The starting design is an antibody Fv modelled against the FAD assembly factor SdhE from Gammaproteobacteria, with its heavy and light loops gathered around an arginine-rich stretch of the target. Every structure and binding effect described here is a computed prediction, and nothing has been measured.

The target sequence: MSRLRWRCRRGMRELDLLLEHFLAGGYGALDDAGRKRFEELLGEQDDILFGWFYQGEMPADAEMARLVEQIRNDFGLSR

The starting Fv, numbered sequentially along each chain: VH: EVQLQQSGPVLVKPGASVKISCKASGYDVTDDIMHWVRQSNGKSLEWIGRINFYDGKTSYKHNFKDKASLTVDKSSSTAYMELHSLTSEDSAVYYCARHFGDYWGQGTTLTVSS VL: QAVVTQESALTTSPGETVTLTCRSSTGAITESHFANWVQEKPDHLFTGLIAGTRIRFPGVPARFSGSLIGDKAALTITGAQTEDEAIYFCALSNGYKDVFGGGTKLTVL

Computed backbone of the complex, before any changes:
Amino acid sequence: MSRLRWRCRRGMRELDLLLEHFLAGGYGALDDAGRKRFEELLGEQDDILFGWFYQGEMPADAEMARLVEQIRNDFGLSR
Amino acid sequence: EVQLQQSGPVLVKPGASVKISCKASGYDVTDDIMHWVRQSNGKSLEWIGRINFYDGKTSYKHNFKDKASLTVDKSSSTAYMELHSLTSEDSAVYYCARHFGDYWGQGTTLTVSS
Amino acid sequence: QAVVTQESALTTSPGETVTLTCRSSTGAITESHFANWVQEKPDHLFTGLIAGTRIRFPGVPARFSGSLIGDKAALTITGAQTEDEAIYFCALSNGYKDVFGGGTKLTVL
Repeated sequence: MSRLRWRCRRGMRELDLLLEHFLAGGYGALDDAGRKRFEELLGEQDDILFGWFYQGEMPADAEMARLVEQIRNDFGLSR
Repeated sequence: EVQLQQSGPVLVKPGASVKISCKASGYDVTDDIMHWVRQSNGKSLEWIGRINFYDGKTSYKHNFKDKASLTVDKSSSTAYMELHSLTSEDSAVYYCARHFGDYWGQGTTLTVSS
Repeated sequence: QAVVTQESALTTSPGETVTLTCRSSTGAITESHFANWVQEKPDHLFTGLIAGTRIRFPGVPARFSGSLIGDKAALTITGAQTEDEAIYFCALSNGYKDVFGGGTKLTVL
């Protein structure tokens, strides 16, 4: 958890608050595969994550796309 | 309870440098990013820059990159802003604020006068 | 550089609903601008209210809400209180940088 919180803090408020909000909320409901996918998501570049969460861009992988939408919905972003 | 305690007011002559401190307490600063903001007499707030406590990485507003130098000391949970080559236009109240802006320091009044 | 514009002053009465707005010179404010709202009370007492358009910080009264209305960010106080008399700043994020508006002085009479 503490290492995971550290990886969520990227220096961009737009990403940092959204990821911390998810870590305190919907993250706990993820199964092992979902948690591993979240760690994979944290491995992406900030520009890519910003595009996914804020610019309507979609991951190619369908399971990653579902996770991105779950994180967006948890934060209360509109489509 | 979260607190950001800043160093006291400073009066200096033009050309001087000063170092303002911001000591954080009531939470773990390790993952925090400290922002610095000033408010000149009767003016809007002006964002100066930010620094990451974890790795010391900084980002500055363009017009402040030669004016301000941000550092942190993790062991004392303290952020510092050094201001260089001061002029009367730098007279303002300077604030530190946590990354998300929920808590702010009490402000440090800087007066640059000849 | 973006210029962030707010009403300079607004007056309301206790119990009324008032909306403060925030506009960007570069175009419509969206979720990606990460609008924040900060309250300044007398003696330079700054407190954060809202981050990321609408997320209230813990301890902030429920009467404060944030939203996007048209091309602007908005702070709405539903049922204004006399203690809400303050200056309210919006700030927009642009990557790692912030740009503040000029602040709105709210008077509650």

The heavy chain covers target W6, R9 and G11, and its third loop reaches R13, D16 and L17. The light chain meets target M12, E14 and D46 and an aromatic patch of F50, Y54 and F75. Target R13 lies between the chains, hydrogen-bonded to heavy H35 and H99 and salt-bridged to light D98. The best design so far is always the parent sequence for the next variant.

What does light S32R+F34L do? In CDR-L1, S32 rests against target F50 and Y54, while F34 covers R13, E14 and L17. The variant ranks worse. It has no reliable pose, so the contacts cannot say whether the long cation or the missing ring is responsible.

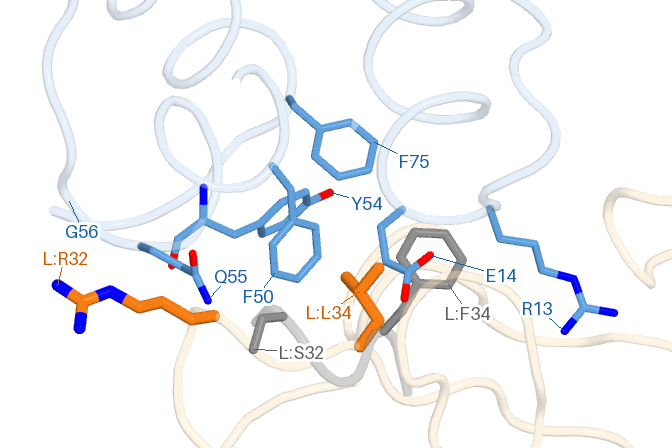
Light S32R+F34L is laid onto the parent's pose near target R13, E14, F50 and Y54, with old side chains gray, new ones orange and target residues blue. Each close-up shows one of several predicted models, with close polar atoms joined by dashes; only those that persist from model to model count as bonds in the text.

How about heavy R50H + light S32G? R50, in CDR-H2, lies against target G11, and S32 against F50 and Y54. The modelled interface improves, and this becomes the parent sequence. H50 stays on G11, G32 only grazes the aromatic patch, and heavy D55 now packs against and hydrogen-bonds to target W6. Removing a positive charge near the target's arginines may help, though the two effects cannot be separated.

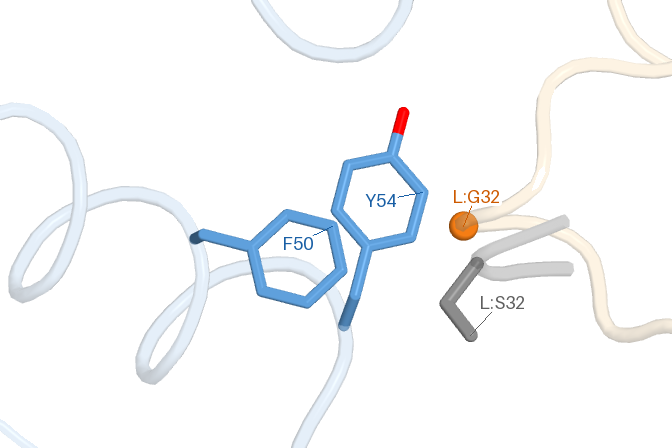
Light S32G is shown beside target F50 and Y54.

What happens when two tyrosines lose their hydroxyls, in heavy Y54F + light Y96F? Heavy Y54 sits on target W6, and light Y96, in CDR-L3, covers G11 and M12 while hydrogen-bonding to D46. A weaker binder is expected. Both rings still make contact, but F96 retains only M12, and heavy D55 leaves W6. Phenylalanine cannot bond to the D46 carboxylate, a plausible part of the cost.

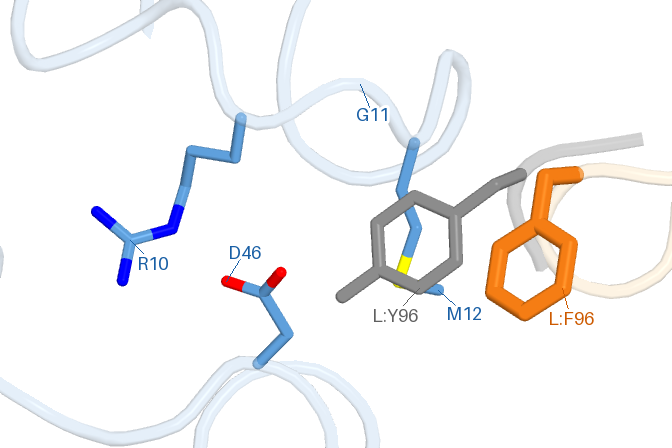
Light Y96F appears with target G11, M12 and D46.

Where does heavy F100L + light Y96W lead? F100, in CDR-H3, spreads across target R9, R13, D16 and L17, and Y96 bridges G11, M12 and D46. Here the modelled interface deteriorates. L100 keeps L17 and makes a backbone hydrogen bond to R13, while W96 merely brushes G11 and E14. The larger indole may fit poorly in the tyrosine's place.

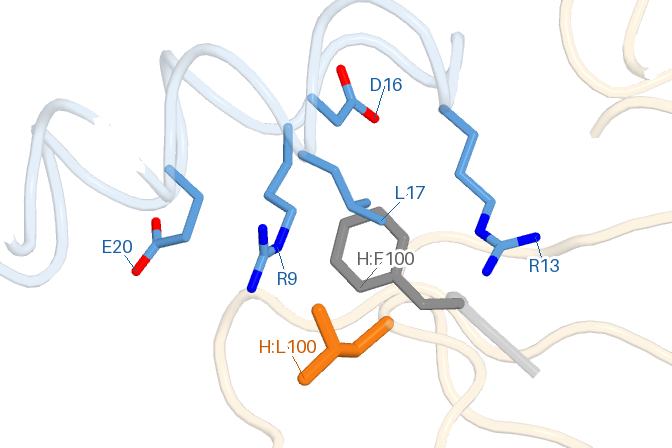
Heavy F100L is drawn among target R9, R13, D16 and L17.

And light Y96H alone? It again replaces the ring that lies on target G11 and M12 and bonds to D46. The ranking is essentially unchanged, so the parent sequence stays. Histidine reproduces the packing and the hydrogen bond, suggesting that a modest ring with a donor is what suits this spot.

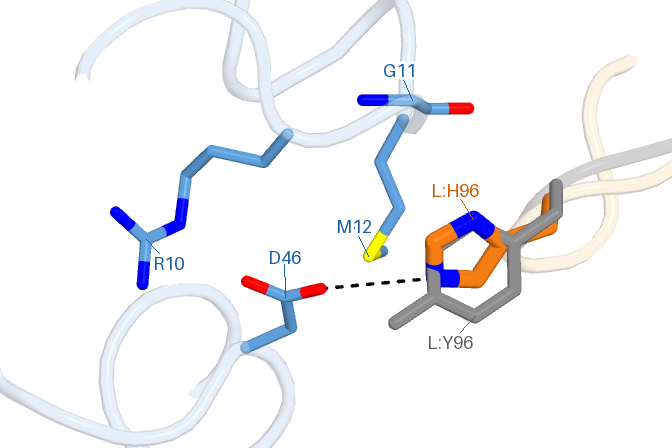
Light Y96H is shown next to target G11, M12 and D46.

What comes of heavy I33Y+H50R? I33, in CDR-H1, touches target R9, and H50 touches G11. This pair ranks worse. Both new side chains hydrogen-bond to the G11 backbone, but heavy D55 loses W6, and heavy D31 trades a salt bridge with R5 for contact with W6. Extra bulk at the target loop may displace useful neighbours.

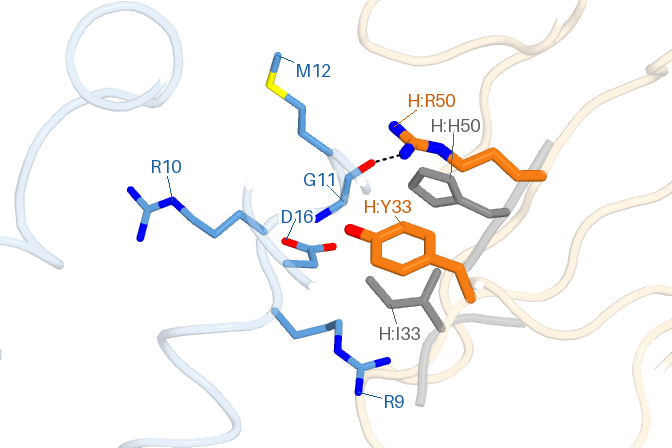
Heavy I33Y+H50R appears alongside target R9, R10 and G11.

How does heavy H35Q + light N36H+A51P fare? H35 hydrogen-bonds to target R13, N36 barely reaches it, and framework residue A51 has no consistent contact. The result is expected to bind more weakly. H36 now meets R13 and P51 meets L17, but Q35 loses the hydrogen bond, and heavy H99 stops packing on G11 and R13. The new contacts apparently do not repay the disturbance around R13.

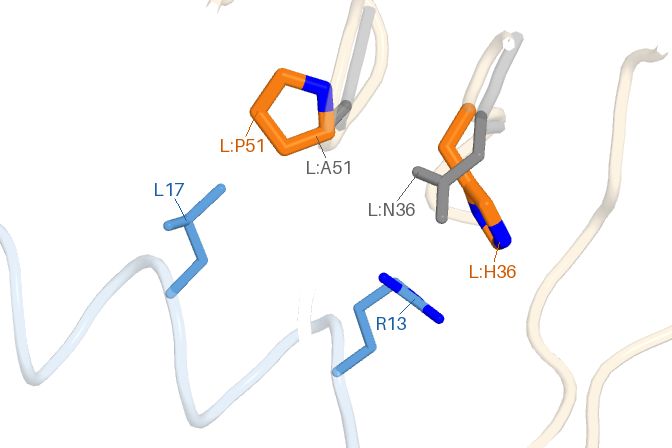
Light N36H+A51P is drawn with target R13 and L17.

What about heavy I33L + light S93K+G95P? I33 lies on target R9, S93 skims R13 and E14, and the G95 backbone hydrogen-bonds to E14. The variant ranks far worse, and no dependable pose emerges. Proline has no backbone NH to donate, and lysine adds positive charge near R13, but these remain guesses at the cause.

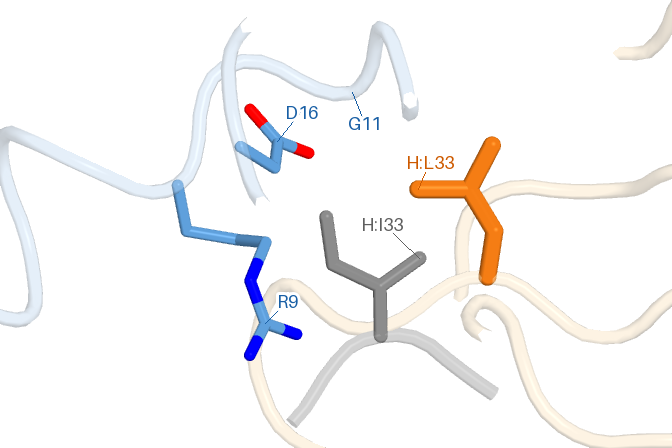
Heavy I33L is shown near target R9, G11 and D16.

What does heavy I33Y do by itself, replacing the isoleucine against target R9? The modelled interface deteriorates. Tyrosine spreads over R9, R10 and G11, and heavy D32 gains a salt bridge to R9. However, heavy D31 loses its bonds to R5 and R9, and D55 its hydrogen bond to W6. The ring seems to win contact at the expense of the surrounding polar network.

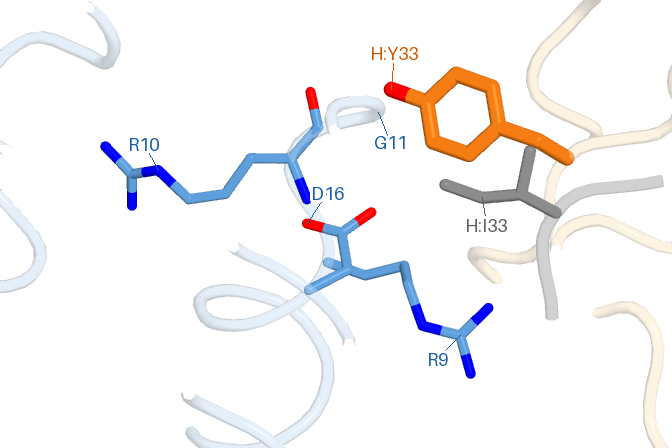
Heavy I33Y appears against target R9, R10 and G11.

How does the interface respond to heavy H99L? This CDR-H3 histidine packs against target G11 and R13, with a backbone hydrogen bond to R13 and a side-chain one to D16. A much weaker binder is predicted. Leucine keeps the backbone bond and touches R9 and D16, but cannot hydrogen-bond to the carboxylate. Covering that charge without a polar partner probably explains much of this large, single-substitution loss.

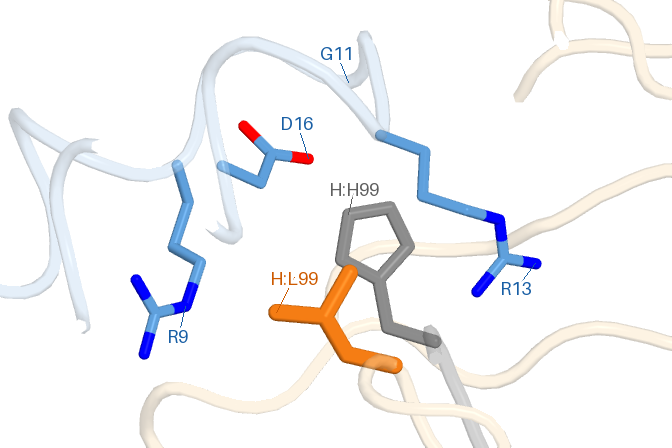
Heavy H99L is drawn amid target R9, G11, R13 and D16.

What follows from heavy D55E + light G95K? D55 packs on and bonds to target W6, and G95 bonds to E14 through its backbone. The combination ranks worse. K95 preserves that bond and adds contact with M12, whereas E55 hardly reaches W6. Glutamate's extra methylene may misplace the acid, although the lysine could also contribute.

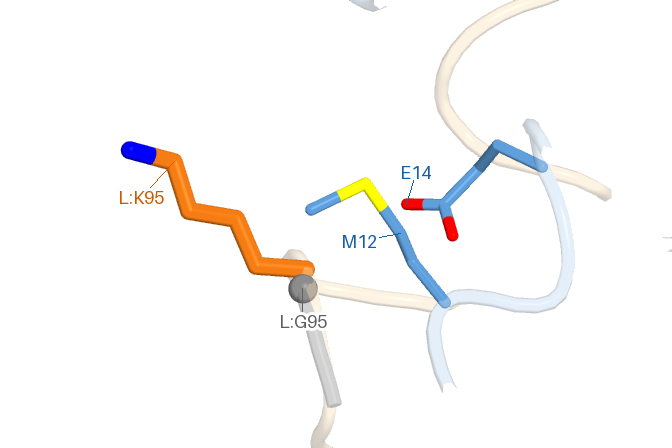
Light G95K is shown with target M12 and E14.

And heavy Y54W + light G32S+Y96L? Heavy Y54 rests on target W6, G32 grazes the aromatic patch, and Y96 holds G11, M12 and D46. The modelled interface deteriorates. W54 stays on W6 and S32 regains target F50 and Y54, but L96 makes no lasting contact and heavy D55 leaves W6. Leucine offers neither ring nor donor, a likely contributor.

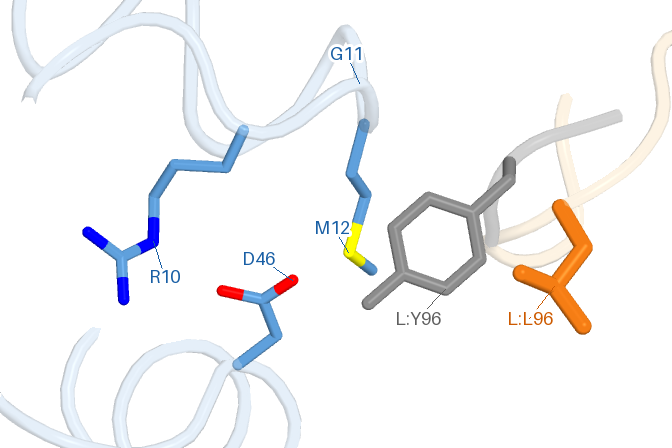
Light Y96L appears near target G11, M12 and D46.

What happens with heavy N52W + light S93Y+G95N? N52 only brushes target W6 and R9, S93 does the same at R13 and E14, and G95 bonds to E14. This variant is expected to be a far weaker binder. W52 covers R9 through G11 and Y93 packs on R13 and E14, but N95 loses the target, heavy H50 leaves G11, and D55 leaves W6. The large rings may wedge existing contacts apart.

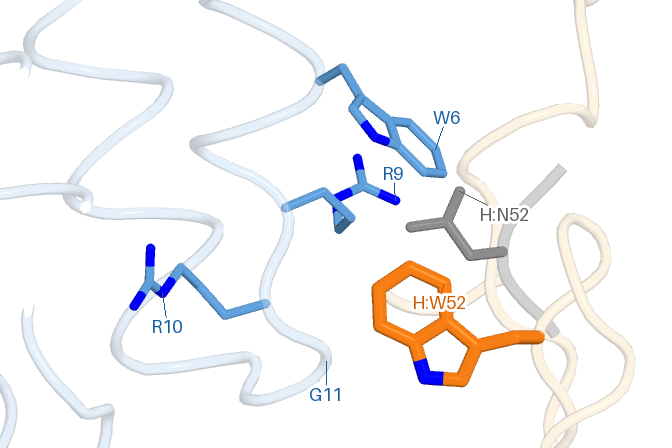
Heavy N52W is drawn beside target W6, R9, R10 and G11.

Where does heavy H50R+Y54F land? These CDR-H2 residues lie against target G11 and W6, respectively. It ranks worse than the parent sequence. F54 remains on W6, but R50 only skirts R10 and G11, and heavy D55 loses W6. That loss also accompanied each substitution in its earlier pairing, so either could be responsible.

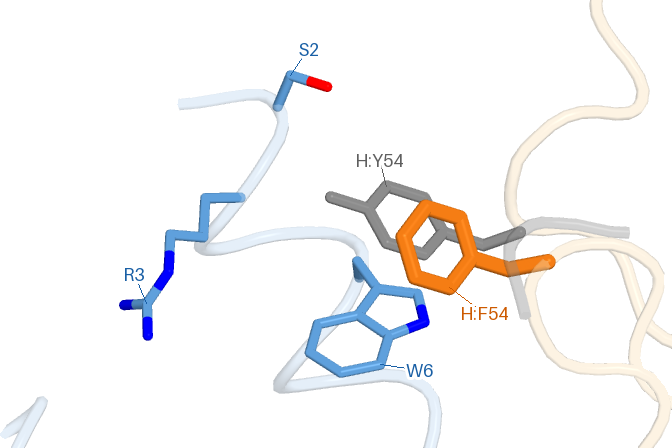
Heavy Y54F is shown with target S2, R3 and W6.

What does heavy F100L do alone, removing the ring that spans target R9, R13, D16 and L17? The modelled interface improves, and the substitution is carried forward. Leucine touches only L17, yet heavy D28 gains a salt bridge to R5, D31 packs on W6, and H50 bonds to the G11 backbone. A slimmer residue may let the heavy chain settle better. This also points to light Y96W as the liability in the earlier pair.

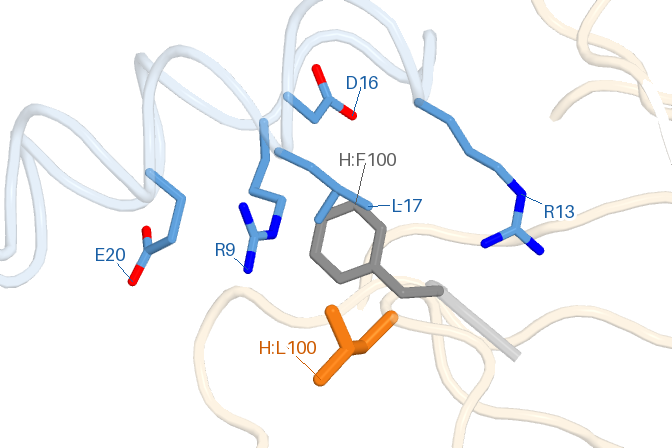
Heavy F100L appears among target R9, R13, D16 and L17.

How about heavy I33V+Y54H + light Y96D? The outgoing residues touch target R9, W6 and the G11, M12 and D46 cluster, respectively. The variant ranks far worse, with no trustworthy pose to inspect. An aspartate facing D46 could be repelled, though no substitution can be singled out.

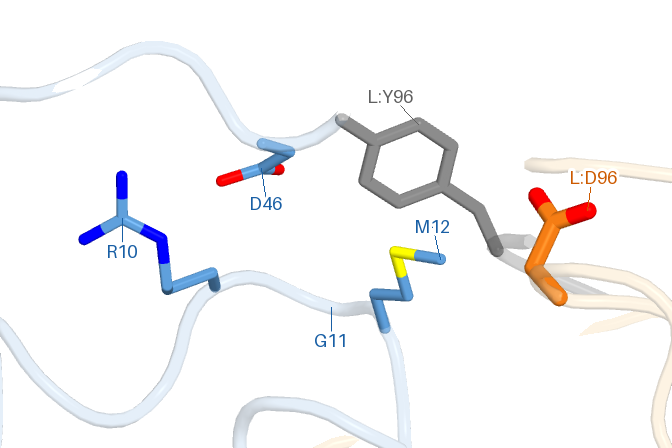
Light Y96D is drawn near target G11, M12 and D46.

What is the effect of heavy D31V+L100K + light N94Y? D31 packs against target R5 and W6 and salt-bridges R5, L100 touches L17, and N94 just grazes E14. A stronger binder is expected, and all three are kept. V31 rests on S2 and R5, K100 barely meets R13 and L17, and Y94 has no persistent contact. Meanwhile, heavy D32 salt-bridges R9, heavy N52 bonds to its backbone, and light S93 bonds to E14. The benefit may come through these neighbours, and cannot be assigned to one substitution.

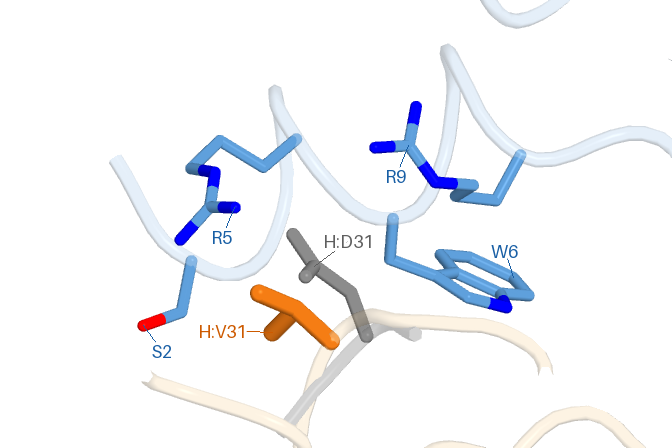
Heavy D31V is shown beside target S2, R5, W6 and R9.

That variant is the best overall. It carries heavy D31V+R50H+F100K + light S32G+N94Y, has a confidently modelled interface, and ranks far better than the start.

Its sequence: VH: EVQLQQSGPVLVKPGASVKISCKASGYDVTVDIMHWVRQSNGKSLEWIGHINFYDGKTSYKHNFKDKASLTVDKSSSTAYMELHSLTSEDSAVYYCARHKGDYWGQGTTLTVSS VL: QAVVTQESALTTSPGETVTLTCRSSTGAITEGHFANWVQEKPDHLFTGLIAGTRIRFPGVPARFSGSLIGDKAALTITGAQTEDEAIYFCALSYGYKDVFGGGTKLTVL

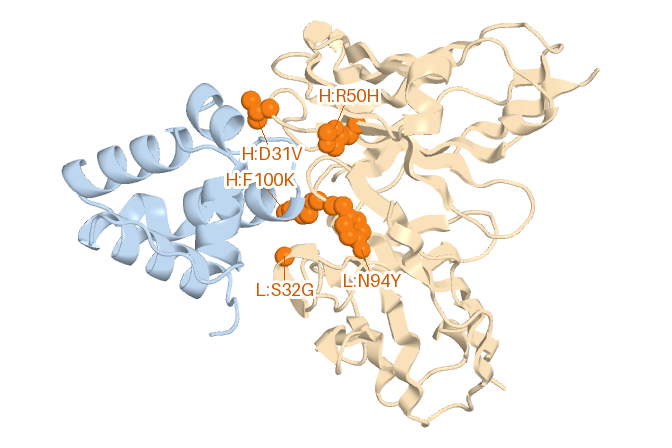
The whole final complex is shown with the target pale blue, the binder pale orange and side chains that differ from the start as orange spheres.

For this target, the predictions favor a polar network around the stretch from R5 to D16. Acids at heavy 28, heavy 32 and light 98 pair with target R5, R9 and R13. Histidine at heavy 99, bonding to target D16, has the clearest support. Light 96 suits a ring that can donate a hydrogen bond to target D46, either tyrosine or histidine. Heavy Y54 and D55 hold target W6, heavy H50 meets G11, and light S93 and G95 bond to E14. Light F34 covers target L17 and F75, with light E31 and I55 along the edge.

The predictions also favor restraint in size: isoleucine over tyrosine at heavy 33, and leucine over phenylalanine at heavy 100, where lysine also fits in the final combination. They argue against a nonpolar replacement at heavy 99 and tryptophan at light 96 and, less directly, against arginine at heavy 50 or added bulk at heavy 52 and light 93. New contacts are seldom favored when they cost the existing hydrogen bonds to target W6, E14, D16 or D46.